# Varying a minibinder against the phosphocarrier protein HPr

A histidine that carries a phosphoryl group during bacterial sugar uptake marks the site on our target, the phosphocarrier protein HPr. Beside it lie helices that present alanines, methionines and an arginine to the β-strands of a 90-residue minibinder.

Target sequence: MKHEQTFTIINRLGLHARAAAKFVTTASQFNADIHVSRDSRQVNGKSIMGVMMLAAAKGTEIEVTAEGDDAESALQAIGELIANFFGEGQ

Starting binder: GYRLTTKILPKIGGELVLIFEKSREVDVKNLKDAIELAKPVVESLLEFAKENGLDPEETSVDIHVLPNGLVMVYLDAPKFLILVLIENVN

Modelled complex:
Amino acid sequence: MKHEQTFTIINRLGLHARAAAKFVTTASQFNADIHVSRDSRQVNGKSIMGVMMLAAAKGTEIEVTAEGDDAESALQAIGELIANFFGEGQ
Amino acid sequence: GYRLTTKILPKIGGELVLIFEKSREVDVKNLKDAIELAKPVVESLLEFAKENGLDPEETSVDIHVLPNGLVMVYLDAPKFLILVLIENVN
């Protein structure tokens, strides 16, 4: 089953190296295929280089697509990570 | 063995641009030894960056263990990202 959700990046540094590593770590906990898009550029959400190359700054919208039995749980976990500023306090 | 890949990625117009990539394989038994071989590379890249205007207050240097055992050592600064990726190839 395919699930898709749009998130806004809200942490100060955006989807920089440490945030990207946390994104990939979280996404990799799930069996679902996960892809992340910014504008028209789509990357594998479990690829550290892919996620970093998005370079999504604060205020940027990203679209996360998850496909598989745990897709909904994957999107929930990713949403919580983003909402918690990737654990950066701001 | 391990593969050490160095990447240098300037941040141009809000995007990462890969301008340098070089890999080498090292014949060491474990990840700890591979990380020790990566440290001089990171230190040299940090010194070079400082000679070229690195702002230490806006720079992150860290190491992160990713799923599947890939290790990322990075220097993430406002104008560029430098990575050393350490990957088991046995």
């Amino acid at each position: 089953m395919k699930h898709e959700q749009t998130f806004t990046i809200i942490n100060r540094l955006g989807l920089h190296a440490r945030a990207a590593a946390k994104f990939v770590t979280t996404a990799s906990q799930f069996n679902a295929d996960i892809h992340v898009s910014r504008d028209s550029r789509q990357v594998n959400g479990k690829s550290i280089m892919g996620v970093m190359m998005l370079a999504a700054a604060k205020g940027t919208e990203i679209e996360v697509t998850a496909e598989g039995d745990d897709a909904e749980s994957a999107l929930q976990a990713i949403g919580e990570l983003i909402a918690n500023f990737f654990g950066e306090g701001q | 063995g391990y593969r050490l890949t160095t990447k240098i990625l300037p941040k141009i117009g809000g995007e990462l641009v890969l301008i340098f990539e070089k890999s080498r394989e090292v014949d060491v038994k474990n990840l700890k030894d591979a990380i020790e071989l990566a440290k001089p590379v990171v230190e040299s890249l940090l010194e070079f960056a400082k000679e070229n205007g690195l702002d230490p207050e806006e720079t992150s240097v860290d190491i992160h263990v990713l799923p599947n055992g890939l290790v990322m050592v990075y220097l993430d600064a406002p104008k560029f990202l430098i990575l050393v990726l350490i990957e088991n190839v046995n």

All structures and outcomes here are computed rather than measured.

## 1. L66F

Binder Leu66, on strand 4, rests against target Ala21 and Ile48. If L66F is introduced, predicted binding improves greatly. The ring keeps both partners and reaches target Val24, probably filling a hydrophobic patch more completely. Elsewhere, binder His64 gains a hydrogen bond to target Thr25, while binder Met72 loses target Met52. This design becomes the running best.

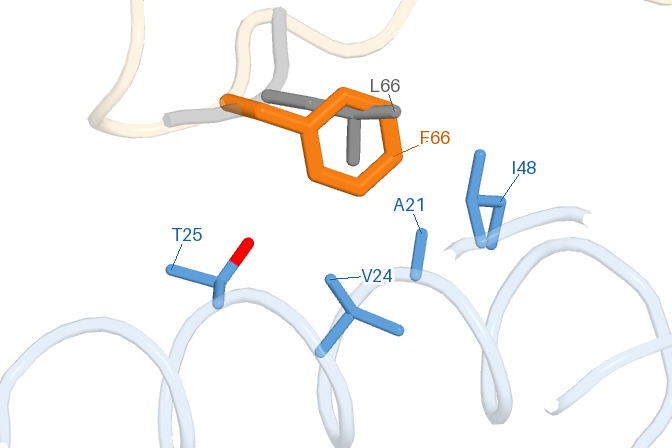
L66F beside target Ala21, Val24, Thr25 and Ile48, with the old side chain gray, the new one orange and target residues blue. Throughout, dashed lines are the polar contacts of just the one model drawn; the discussion ignores those that don't recur across predictions.

## 2. F66W

Binder Phe66 now covers target Ala21, Val24 and Ile48. With F66W in place, predicted binding falls sharply. No reliable bound arrangement emerges, so we can only infer that the indole is too bulky for this patch. Phe66 stays.

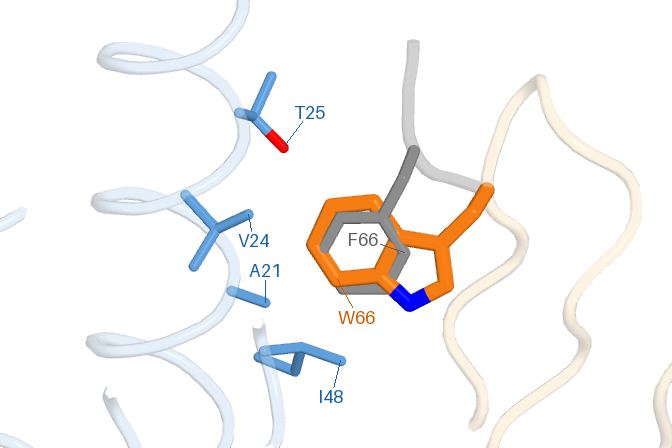
F66W beside target Ala21, Val24, Thr25 and Ile48.

## 3. E15Q

On strand 2, binder Glu15 forms salt bridges with target Arg38 and Arg41. Consider E15Q, which leaves modelled binding about the same. Glutamine gives up both bridges and only grazes target Ala55, while binder Met72 regains target Met52. The bridges may be worth little because water competes for the charges. Glu15 is retained.

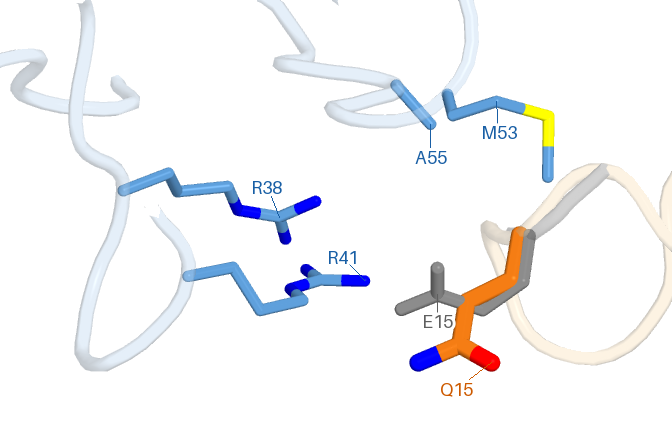
E15Q with target Arg38, Arg41, Met53 and Ala55.

## 4. L83V

Binder Leu83, on strand 6, lies against target Met49. If L83V is introduced, binding is expected to improve. Valine only brushes target Met49 and Met52, but binder Met72 again settles against Met52. A shorter, β-branched side chain may suit the strand and leave its neighbours more room. Val83 joins Phe66 in the running best.

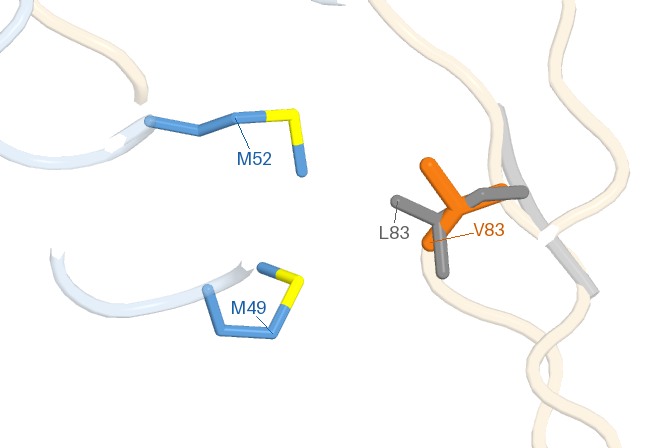
L83V beside target Met49 and Met52.

## 5. H64M

Binder His64, on strand 4, touches target Ala21 and hydrogen-bonds to Thr25. With H64M in place, predicted binding falls. Methionine contacts target Arg18 and Ala21, but the hydrogen bond is gone, a plausible cause of the decline. Binder Leu9 gains packing against target Met53, while binder Pro67, Tyr74 and Asp76 lose interactions with target Thr25, Arg18 and His16, respectively. His64 stays.

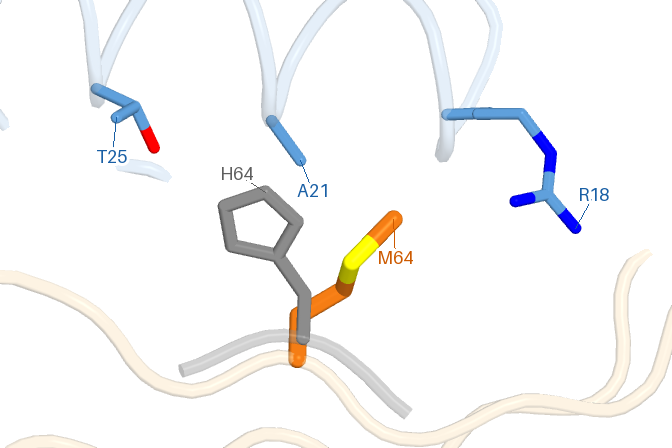
H64M with target Arg18, Ala21 and Thr25.

## 6. L85F

On strand 6, binder Leu85 leans on target Met49. Consider L85F, which makes little difference to computed binding. The ring keeps Met49 and adds target Ile48, so the contacts alone do not explain why nothing is gained. The running best keeps leucine.

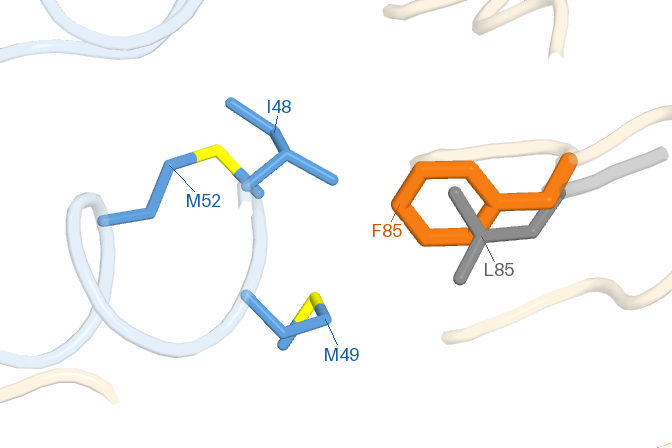
L85F near target Ile48, Met49 and Met52.

## 7. K7R

Binder Lys7, on strand 1, also lies along target Met49. If K7R is introduced, predicted binding stays about the same. Arginine makes the same contact, presumably because both residues offer an aliphatic stem below a positive tip. The replacement is not kept.

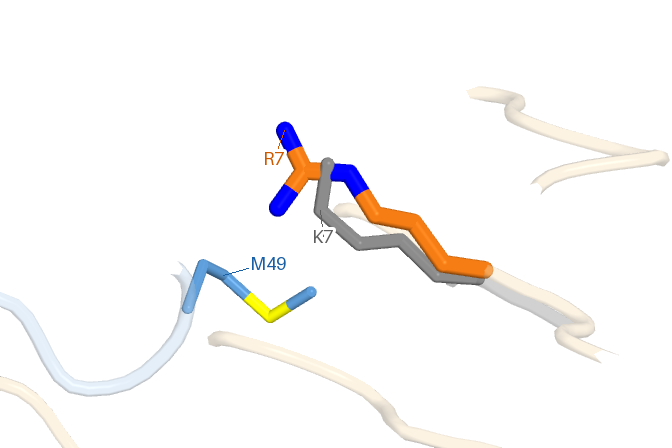
K7R beside target Met49.

## 8. F66D

Back on strand 4, binder Phe66 sits against target Ala21, Val24 and Ile48. With F66D in place, modelled binding drops steeply. The complex cannot be placed with confidence. Aspartate probably sacrifices the ring's packing while pressing a charge against a nonpolar surface, and the running best is unchanged.

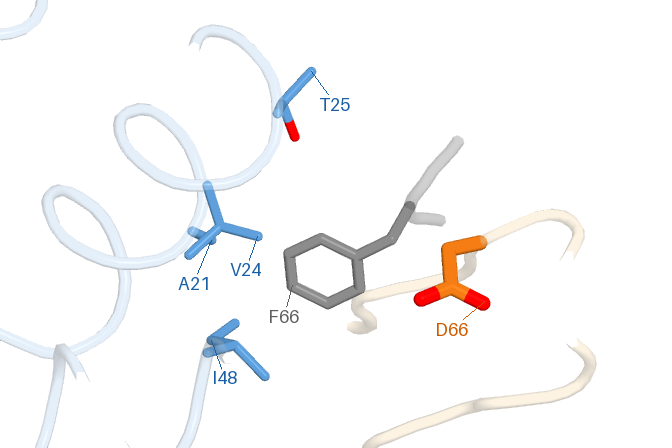
F66D with target Ala21, Val24, Thr25 and Ile48.

## 9. Y74S

Binder Tyr74, on strand 5, contacts target Ala17 and Arg18. Consider Y74S, which leaves predicted binding roughly level. Serine scarcely reaches Ala17, and binder His64 loses its hydrogen bond to target Thr25. The ring therefore seems dispensable, and losing that bond may not fully explain the H64M result. Tyr74 is retained.

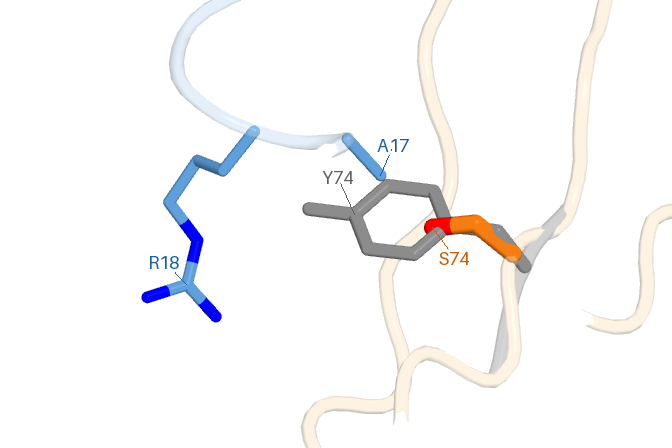
Y74S beside target Ala17 and Arg18.

## 10. E15L

Binder Glu15 still pairs with target Arg38 and Arg41. If E15L is introduced, binding is expected to hold about steady. Leucine makes only glancing contact with target Arg41 and Ala55. As with glutamine, the result suggests that these salt bridges add little net attraction. Glu15 remains.

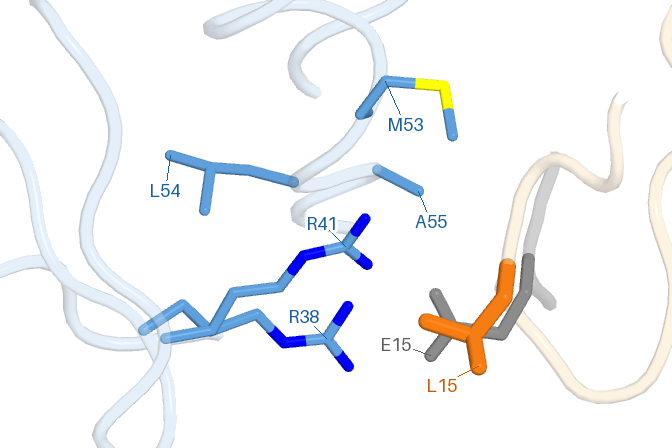
E15L with target Arg38, Arg41, Met53, Leu54 and Ala55.

## 11. V83E

Binder Val83 lightly touches target Met49 and Met52. With V83E in place, predicted binding falls a long way. There is no dependable complex to inspect, but a carboxylate beside these methionines would likely shed water without finding a partner. Even a light contact can apparently demand nonpolar chemistry. Valine stays.

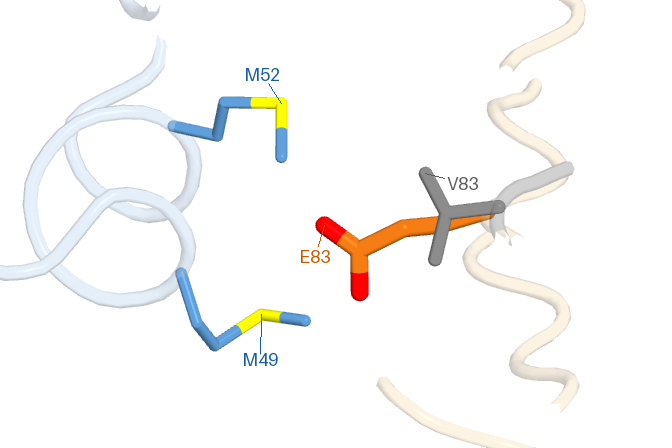
V83E beside target Met49 and Met52.

## 12. L16A

On strand 2, binder Leu16 nestles against target Met52 and Met53. Consider L16A, which greatly weakens modelled binding. Alanine only skims those methionines and target Ala55, so lost hydrophobic packing is the likely cause. Target Arg38 trades its salt bridge with binder Glu15 for a hydrogen bond to the backbone of binder Gly14, and binder Pro67 loses target Ser28. Leu16 is kept.

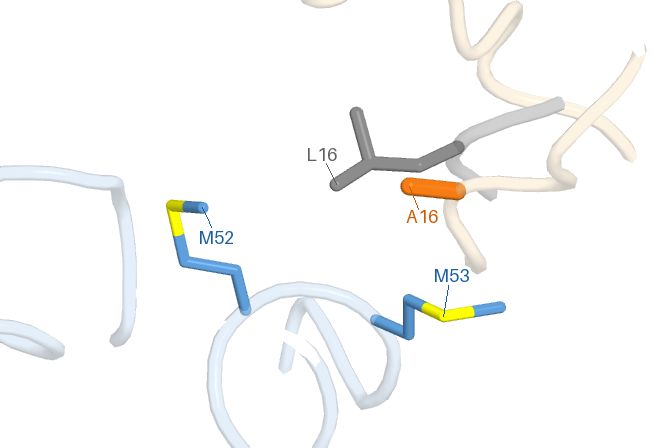
L16A beside target Met52 and Met53.

## 13. S60D

Binder Ser60, on strand 4, is just within reach of target Arg18. If S60D is introduced, predicted binding improves. Aspartate forms a salt bridge with Arg18, which apparently outweighs the loss of binder Met72's packing against target Met52 and binder Asp76's hydrogen bond to target His16. Asp60 joins Phe66 and Val83 in the running best.

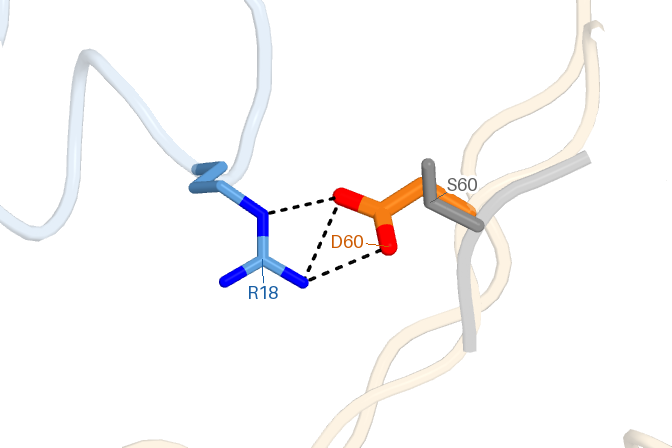
S60D beside target Arg18.

## 14. Y74E

Binder Tyr74 still lies over target Ala17 and Arg18. With Y74E in place, computed binding drops sharply. The prediction does not settle on a trustworthy complex. Since serine is tolerated, albeit in a design without Asp60, the charge is a likelier culprit than the missing ring. Glutamate may be partly buried, or repelled by binder Asp60, Asp62 and Asp76. Tyrosine stays.

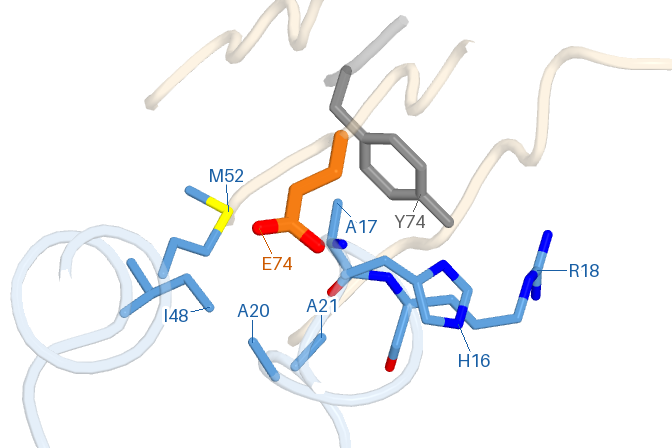
Y74E laid onto the earlier design's pose, with target His16, Ala17, Arg18, Ala20, Ala21, Ile48 and Met52.

## 15. L9F

On strand 1, binder Leu9 makes faint contact with target Met49 and Met53. Consider L9F, which leaves predicted binding essentially unchanged. Phenylalanine packs more fully against both, but as at binder position 85, extra contact brings no evident benefit. Leu9 is retained.

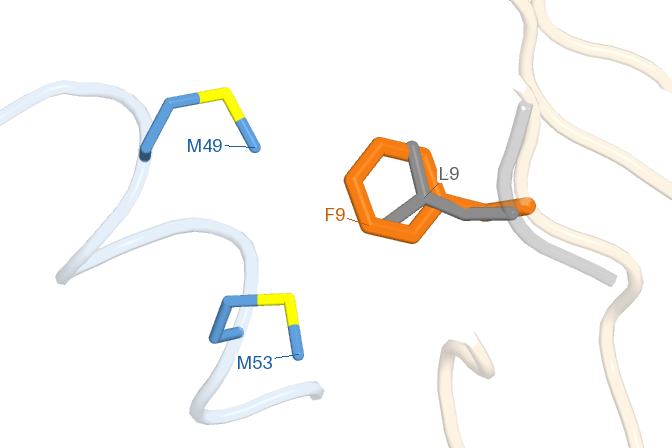
L9F beside target Met49 and Met53.

## 16. F66L

Binder Phe66 spans target Ala21, Val24 and Ile48. If F66L restores the starting residue, predicted binding weakens greatly. Leucine holds Ala21 and Ile48 but loses Val24, while binder Met72 regains target Met52. The ring's reach seems to matter even with Val83 and Asp60 present, and Phe66 stays.

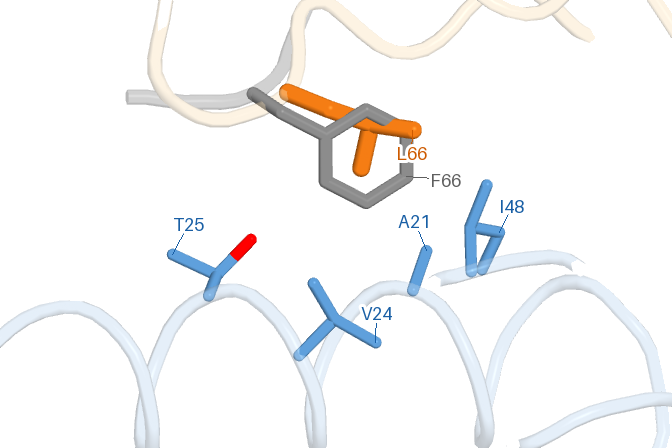
F66L with target Ala21, Val24, Thr25 and Ile48.

## What HPr wants from a binder

The best design overall carries S60D, L66F and L83V. It has a confidently modelled interface and is predicted to bind far better than the start.

Final binder: GYRLTTKILPKIGGELVLIFEKSREVDVKNLKDAIELAKPVVESLLEFAKENGLDPEETDVDIHVFPNGLVMVYLDAPKFLIVVLIENVN

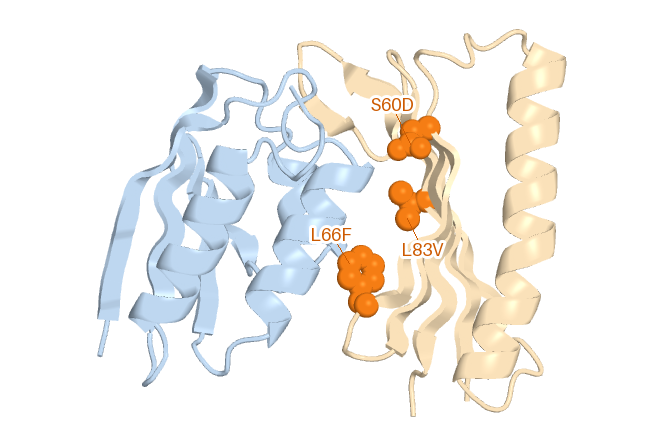
The final complex, with the target pale blue, the binder pale orange and the side chains from S60D, L66F and L83V as orange spheres.

The predictions favor a closely fitted nonpolar core. Binder position 66 wants phenylalanine against target Ala21, Val24 and Ile48, where leucine, tryptophan and aspartate all fare far worse. Binder position 16 wants leucine's bulk against target Met52 and Met53, while position 83 does best with the compact valine.

Around that core, they favor binder Asp60 pairing with target Arg18, as binder Asp62 also does, and histidine over methionine at binder position 64. The charge at binder position 15 appears optional, and neither arginine at 7 nor phenylalanine at 9 or 85 offers a clear gain. The main things to avoid in the binder are resizing Phe66, trimming Leu16 to alanine, and placing an acidic side chain at 66, 74 or 83.